Side-chain swaps in a minibinder against Vibrio cholerae ParB

A tryptophan in a loop stands out at this site on the chromosome partitioning protein ParB from Vibrio cholerae. Most of the other site residues lie in strands, where aliphatic side chains mix with arginines and acidic residues. The binder is a 68-residue miniprotein.

Target sequence: MNPQHQIVILKSFCLTNRQLVATGEIPYAQRIFNSWDLETSNTIEIETSEGRFLVDKKLNDVISDEYIIDINGRLSLNHIQRLPNKLAVVFGNSTVEVSEEDIKVIGRIAVALERI

Starting binder: SKQTFPDGTTIQPYRATPPDKGKRIIAIVEVIKDGKPFLIEFLNPEDLSKENQELFEEFVRTVIESEQ

Structure prediction before any mutation:
């Protein structure tokens, strides 16, 4: 196996003041992406106050999961619940029902990196 | 936790957890040497246990030296 083919380069961002700010690039092992069914072309890294996340931007129907969403130009990380013909956004201990047209889904949280 | 080697190199371990059932949980160690980050992946998160701390640090040092 040729070691030069084992690295995936991801674009990295910081979520600050509800906006993404580019912070550079970071290398990951290719085999790790294969084990997570992630593709480089659809994946970015986002650092937040809560931790680091790999975000899959592949366009799919929204299911009940963790997402980066855009509401009126302001980005946040929220759990989304899929309901018939609408979505519910979880904000801490509160849940707000929204129409699908009122939010834009940026991507799904595919991997969480917890500091240990 | 974050650790610093005598030459100023720092390491920060993470547990990388995909939310989907059936996908592999791994340990990732971010190493910053001369202001440059690189990652070392451990396929078994137990390798970061306190019991293995000395072996872990020696392995990380070895990898850092081989990168230069």
């Amino acid at each position: 196996m040729n070691p030069q083919h084992q690295i995936v380069i991801l674009k990295s961002f910081c979520l600050t003041n509800r906006q993404l700010v580019a912070t550079g690039e970071i290398p990951y092992a290719q085999r790790i992406f294969n084990s997570w069914d992630l593709e480089t072309s659809n994946t970015i890294e986002i650092e937040t106050s809560e931790g680091r996340f790999l975000v899959d931007k592949k366009l799919n129907d929204v299911i009940s999961d963790e997402y980066i969403i855009d509401i009126n130009g302001r980005l946040s990380l929220n759990h989304i619940q899929r309901l018939p013909n609408k979505l519910a956004v979880v904000f801490g201990n509160s849940t707000v029902e929204v129409s699908e047209e009122d939010i834009k889904v940026i991507g799904r949280i595919a991997v969480a990196l917890e500091r240990i | 936790s974050k650790q610093t080697f005598p030459d100023g190199t720092t390491i920060q371990p993470y547990r990388a957890t995909p939310p989907d059932k059936g996908k592999r949980i791994i340990a990732i160690v971010e190493v910053i040497k001369d202001g440059k980050p690189f990652l070392i992946e451990f396929l078994n998160p137990e390798d970061l246990s306190k019991e293995n701390q000395e072996l872990f640090e020696e392995f990380v040092r070895t990898v850092i030296e081989s990168e230069q």

All structures and binding outcomes here are computed, and none has been measured at the bench. Each mutant is built on and compared with the reference, meaning the best design so far, which at first is the starting binder.

E41F, in the binder's fourth strand, leaves predicted affinity about level. An acid gives way to an aromatic ring, but neither version has a reliable placement on ParB from which to read contacts. The swap is not kept.

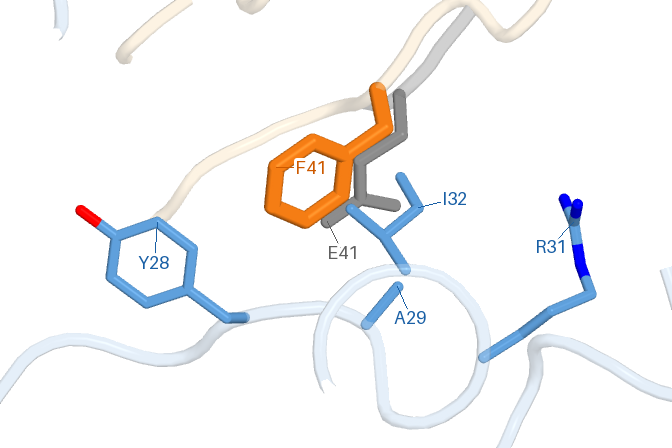
E41F near target Tyr28, Ala29, Arg31 and Ile32, with the old side chain gray, the new one orange and target residues blue. In every panel, a dashed line is a polar contact in that particular model; the discussion ignores those that don't recur across predictions.

A16M with I28A scores below the reference. The pair adds bulk to the binder's second strand and removes it from the third. The binding mode stays uncertain, so the loss cannot be traced to either swap.

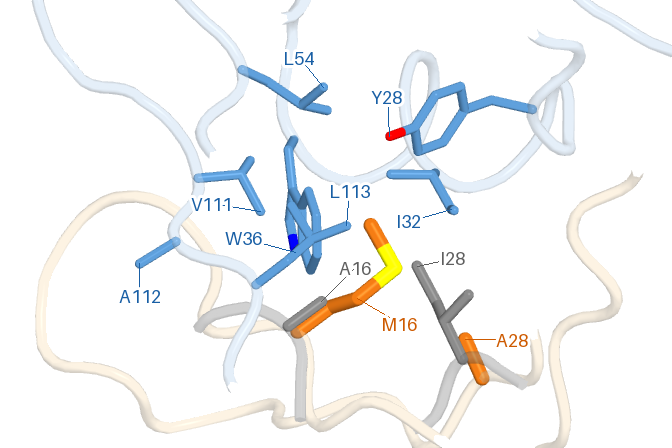
A16M and I28A, with target residues including Ile32, Trp36 and Leu113.

With R15P, predicted affinity falls. Proline removes a backbone NH from the binder's second strand and generally suits strands poorly. That may be the cost, although there is no dependable model of the complex to confirm it.

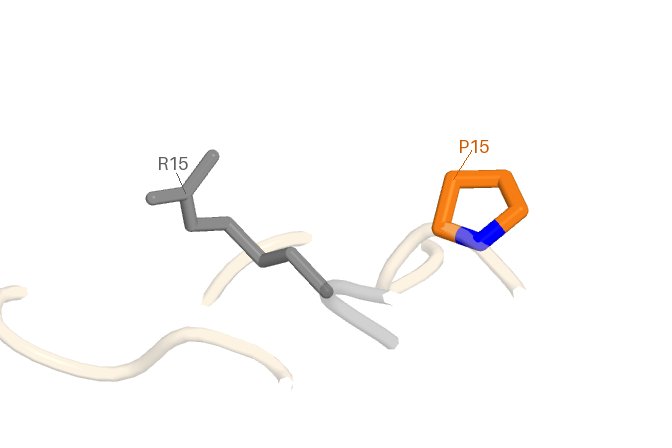
R15P, with the old binder overlaid on the new pose and no target residue near enough to draw.

The mutant carrying S1N, D20L and L39Y scores below the reference. It alters the binder's N-terminus, makes an acidic loop position hydrophobic and puts a phenol ring on the fourth strand. Its placement is too doubtful to explain the result.

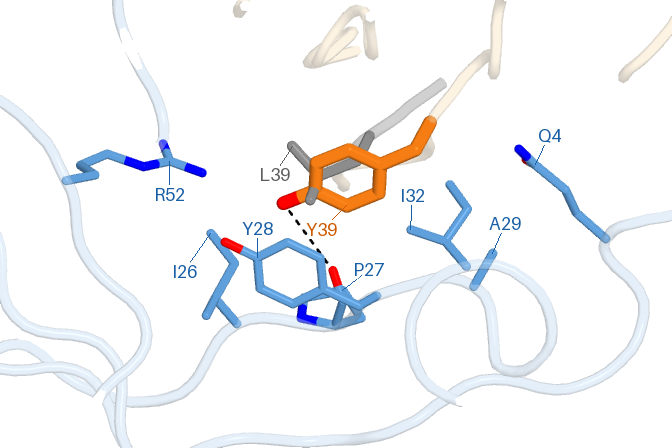
L39Y, with target residues including Ile26, Pro27, Tyr28 and Ala29.

L43K makes no appreciable difference to predicted affinity. A binder loop gains a positive charge in place of a hydrophobic side chain, and the complex remains poorly defined. Leu43 stays.

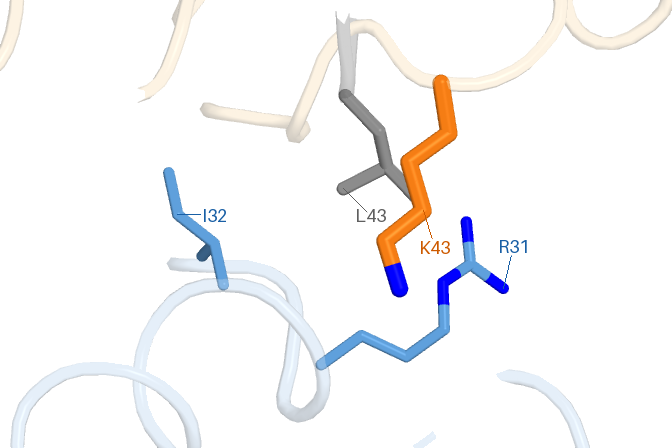
L43K beside target Arg31 and Ile32.

Swapping two neighbours in the second strand, P13I and Y14H, lowers predicted affinity. The binder loses a backbone constraint and trades a phenol for a smaller imidazole, with no trustworthy contacts to show which matters.

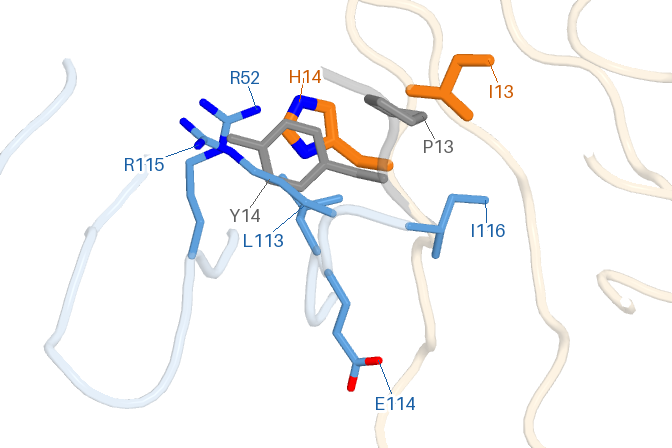
P13I and Y14H near target Arg52 and Leu113 through Ile116.

L48I, in the binder's first helix, scores below the reference. Isoleucine is the same size as leucine but branches nearer the backbone, which helices tend to tolerate less well. With the docking unsettled, this is only a possible cause.

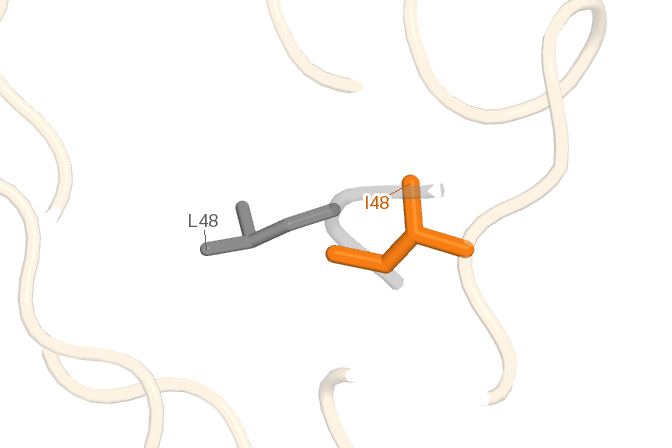
L48I, with the old binder superposed on the new pose and no target residue within drawing range.

For A16W, P19V and K23F together, predicted affinity falls. Large aromatics enter the second strand and the following loop, where a proline also becomes valine. The added hydrophobic surface does not give the binder a definite place on ParB.

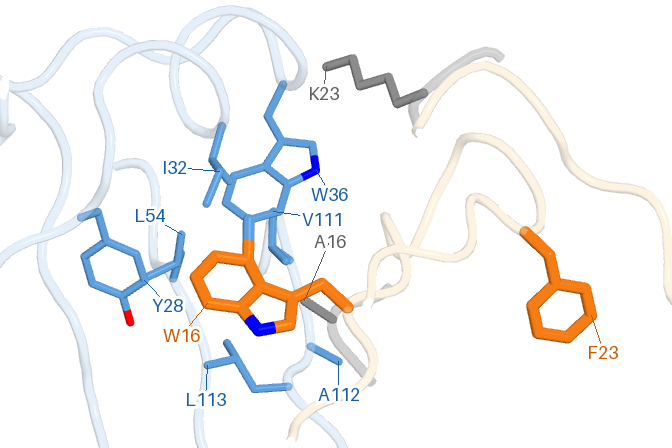
A16W and K23F, with target residues including Ile32, Trp36, Val111 and Leu113.

P18V plus L39T comes in below the reference. Both swaps put beta-branched residues into strands, where such residues are usually comfortable, but the model offers no credible interface to account for the drop.

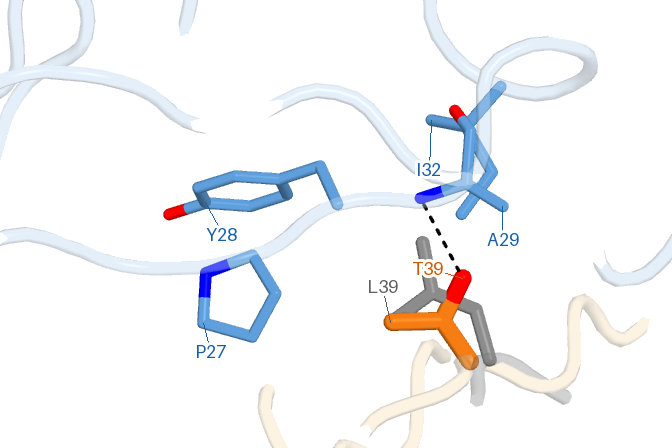
L39T near target Pro27, Tyr28, Ala29 and Ile32, with the old binder laid over the new pose.

Q12Y, P13H and A16Y put aromatic rings along the second strand, and predicted affinity falls. The binding mode is again unresolved. Methionine, tryptophan and tyrosine at binder position 16 have now each appeared in a lower-scoring mutant, which suggests limited room there, though none is tested alone.

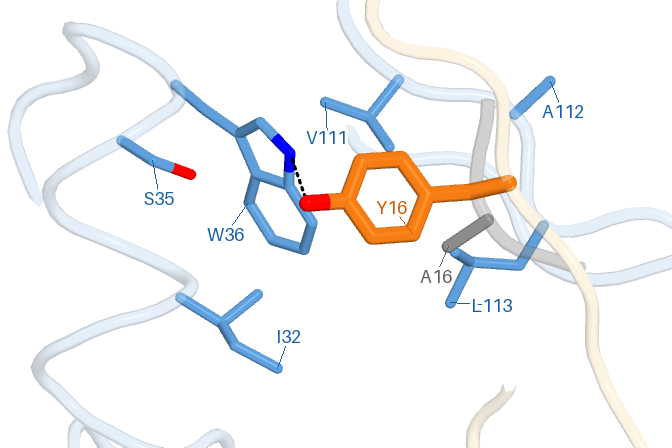
A16Y, with target residues including Ile32, Ser35, Trp36 and Leu113.

Y14F with R15A scores about even with the reference. Removing a hydroxyl and a positive charge from the second strand leaves the placement uncertain, so the tie says little about their value in a formed interface. The starting binder is still the reference.

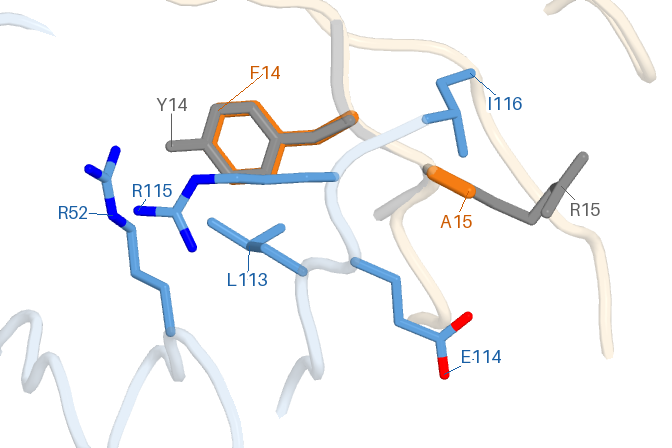
Y14F and R15A near target Arg52 and Leu113 through Ile116.

With L39M and I40K in the fourth strand, predicted affinity rises, and the binder now takes up a well-defined position. Its Met39 rests against target Ile26 and Tyr28 and forms main-chain hydrogen bonds with target Pro27 and Ala29, as paired strands do. Binder Lys40 only grazes target Ala29 and Ile32. Flexible, unbranched methionine may let the backbones meet more easily than leucine does, but the two swaps are not separated. Both carry forward.

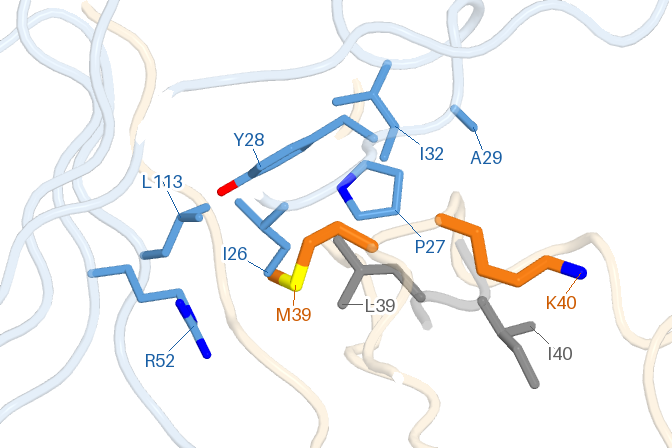
L39M and I40K, with target residues including Ile26 through Ala29 and Ile32.

P19L, in the loop after the second strand, scores above the reference. Binder Pro19 lies against target Ala110 alone. Leu19 keeps that contact, reaches target Glu66, Ile109 and Val111, and makes a main-chain hydrogen bond with Ala110. Leucine supplies both the backbone NH that proline lacks and a longer hydrophobic reach, which probably explains the gain.

Nearby, binder Ala16 now meets target Leu113, binder Asp20 forms a salt bridge with target Arg108, and the backbone of binder Arg24 hydrogen-bonds to target Trp36. In exchange, binder Gln12 loses its hydrogen bond to the backbone of target Ile116, and binder Glu41 its packing against target Arg31. This mutant becomes the reference.

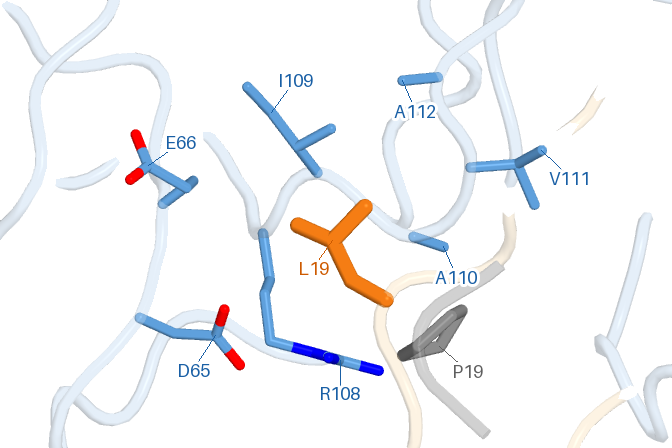
P19L with target Asp65, Glu66 and Arg108 through Ala112.

Combining I26V, D47E, F56R and F59I raises predicted affinity. In the binder's third strand, Ile26 touches target Ile32 and Trp36, while the shorter Val26 retains only Trp36. In the second helix, neither phenylalanine has a lasting contact with ParB, but Arg56 leans on target Ile116 and Ile59 brushes it. Binder position 47, in the first helix, has no regular partner either way, and binder Phe38 loses its packing with target Tyr28. The arginine's long aliphatic stem may help by covering the target's terminal isoleucine, although no swap can be credited separately. All four are kept.

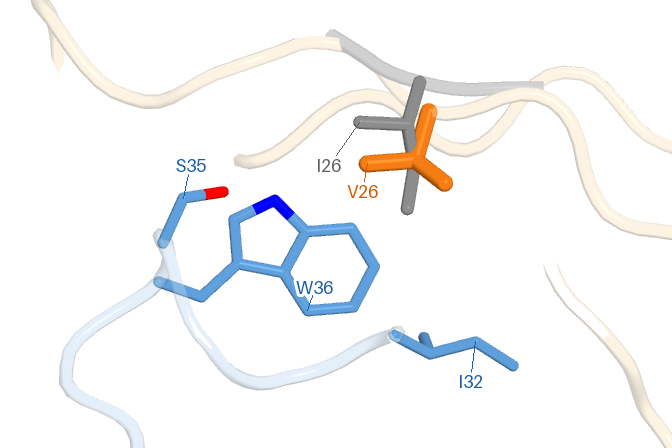
I26V beside target Ile32, Ser35 and Trp36.

L48V sends predicted affinity far below that of the reference. Neither side chain at this first-helix position holds a contact with ParB, yet binder Ala16 and Ile28 both lose target Leu113, and binder Leu19 loses target Glu66. Since isoleucine here also scores below leucine, a plausible reading is that beta-branching disturbs the helix or the internal packing that supports the binding face. Leu48 stays.

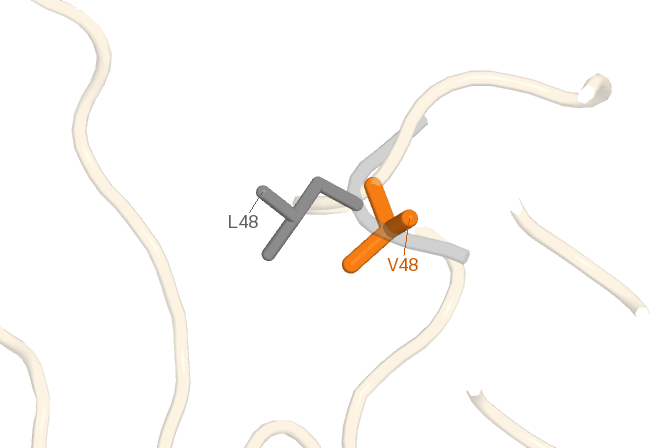
L48V, with the old binder overlaid on the new pose and no target residue close enough to show.

The mutant with F5L, I25E and E51K scores above the reference. Binder position 5 is in the first strand and the other two are in loops, and none engages ParB consistently before or after. Elsewhere, binder Tyr14 gains a hydrogen bond to target Arg115, while binder Ala16 parts from target Leu113 and binder Met39 from target Ile26. These mixed changes do not clearly explain the rise, which may be indirect. The three swaps join the reference.

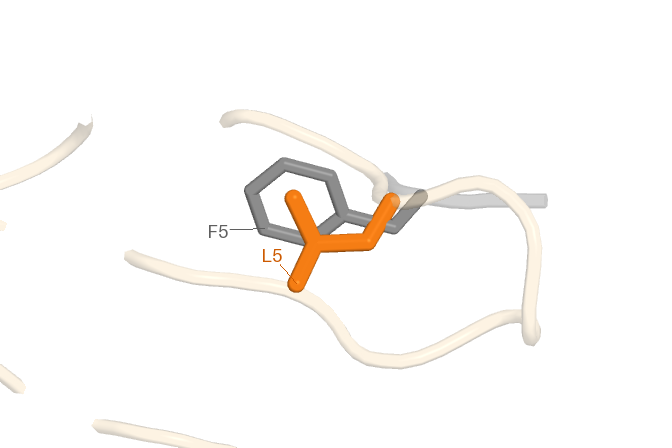
F5L, with no target residue near enough to appear.

When R15K, L19V, D20H and M39T are made together, predicted affinity falls steeply. In the second strand, binder Lys15 keeps the arginine's main-chain bond to target Glu114 and adds a salt bridge to it. In the loop, Val19 holds target Ile109 and Ala110, backbone bond included, but no longer reaches Glu66 or Val111. Binder His20 hydrogen-bonds to target Asp65 and Arg108 and lies against the latter, relieving a close approach of like charges at Asp65 but giving up the salt bridge to Arg108.

On the fourth strand, Thr39 contacts target Pro27 and Tyr28, and its hydroxyl bonds to the backbone of target Pro27 and Ala29, replacing the main-chain pairing of Met39. Binder Pro37 loses target Ile26, binder Phe38 loses target Pro27, and binder Tyr14 loses its hydrogen bond to target Arg115, although binder Glu41 picks up target Ile32. Disrupted strand pairing and the shorter reach at position 19 are likely contributors, but neither is isolated. None of these swaps is kept.

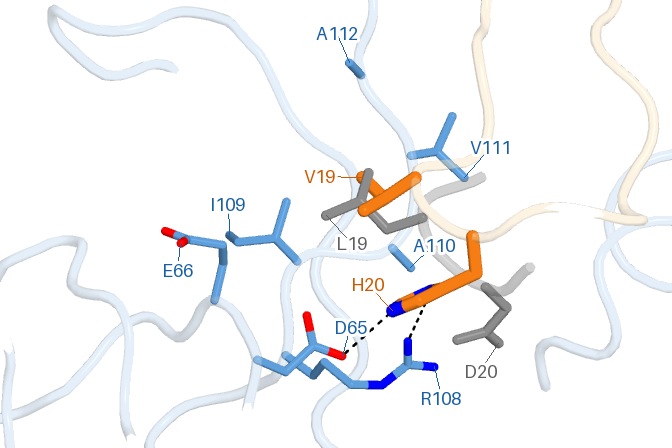
L19V and D20H with target Asp65, Glu66 and Arg108 through Ala112.

The best design overall carries F5L, P19L, I25E, I26V, L39M, I40K, D47E, E51K, F56R and F59I. It scores far above the starting binder, and its interface is modelled with confidence.

Final binder: SKQTLPDGTTIQPYRATPLDKGKREVAIVEVIKDGKPFMKEFLNPEELSKKNQELREEIVRTVIESEQ

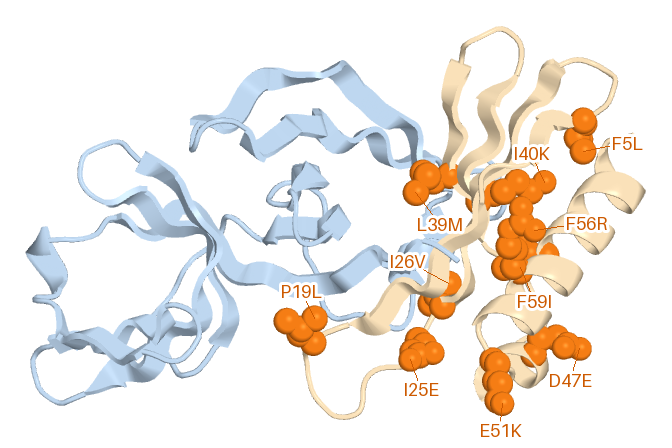
The whole final complex, with ParB pale blue, the binder pale orange and the side chains that differ from the start as orange spheres.

The predictions favor a binder that pairs its backbone with two stretches of ParB. Binder Pro13, Arg15, Thr17 and Leu19 bond to the main chain of target Ile116, Glu114, Ala112 and Ala110 respectively, while binder Met39 pairs with target Pro27 and Ala29. Leucine at position 19, with its free NH and hydrophobic reach, has the clearest support. Methionine is favored at 39, with the caveat that it arrives together with Lys40, and aromatic Phe38 beside it covers target Ile7 and Pro27 through Ala29 in the final model.

Target Trp36 is met by compact nonpolar side chains, binder Ala16, Pro18 and Val26, and binder Ile28 lies against target Ile32 and Leu113. Binder Pro13, Asn52, Leu55 and Arg56 gather around target Ile116. Acids at binder positions 20, 30 and 41 form salt bridges with target Arg108, Arg52 and Arg31 respectively, and binder Tyr14 hydrogen-bonds to target Arg52 and Arg115, though most of these roles are read from the model without a separate test.

The predictions argue against proline at binder position 15 and against valine or isoleucine in place of Leu48, even though that residue has no lasting contact with ParB. More tentatively, because they appear only in combined swaps, they also disfavor bulky residues at 16, valine at 19, and threonine or tyrosine at 39.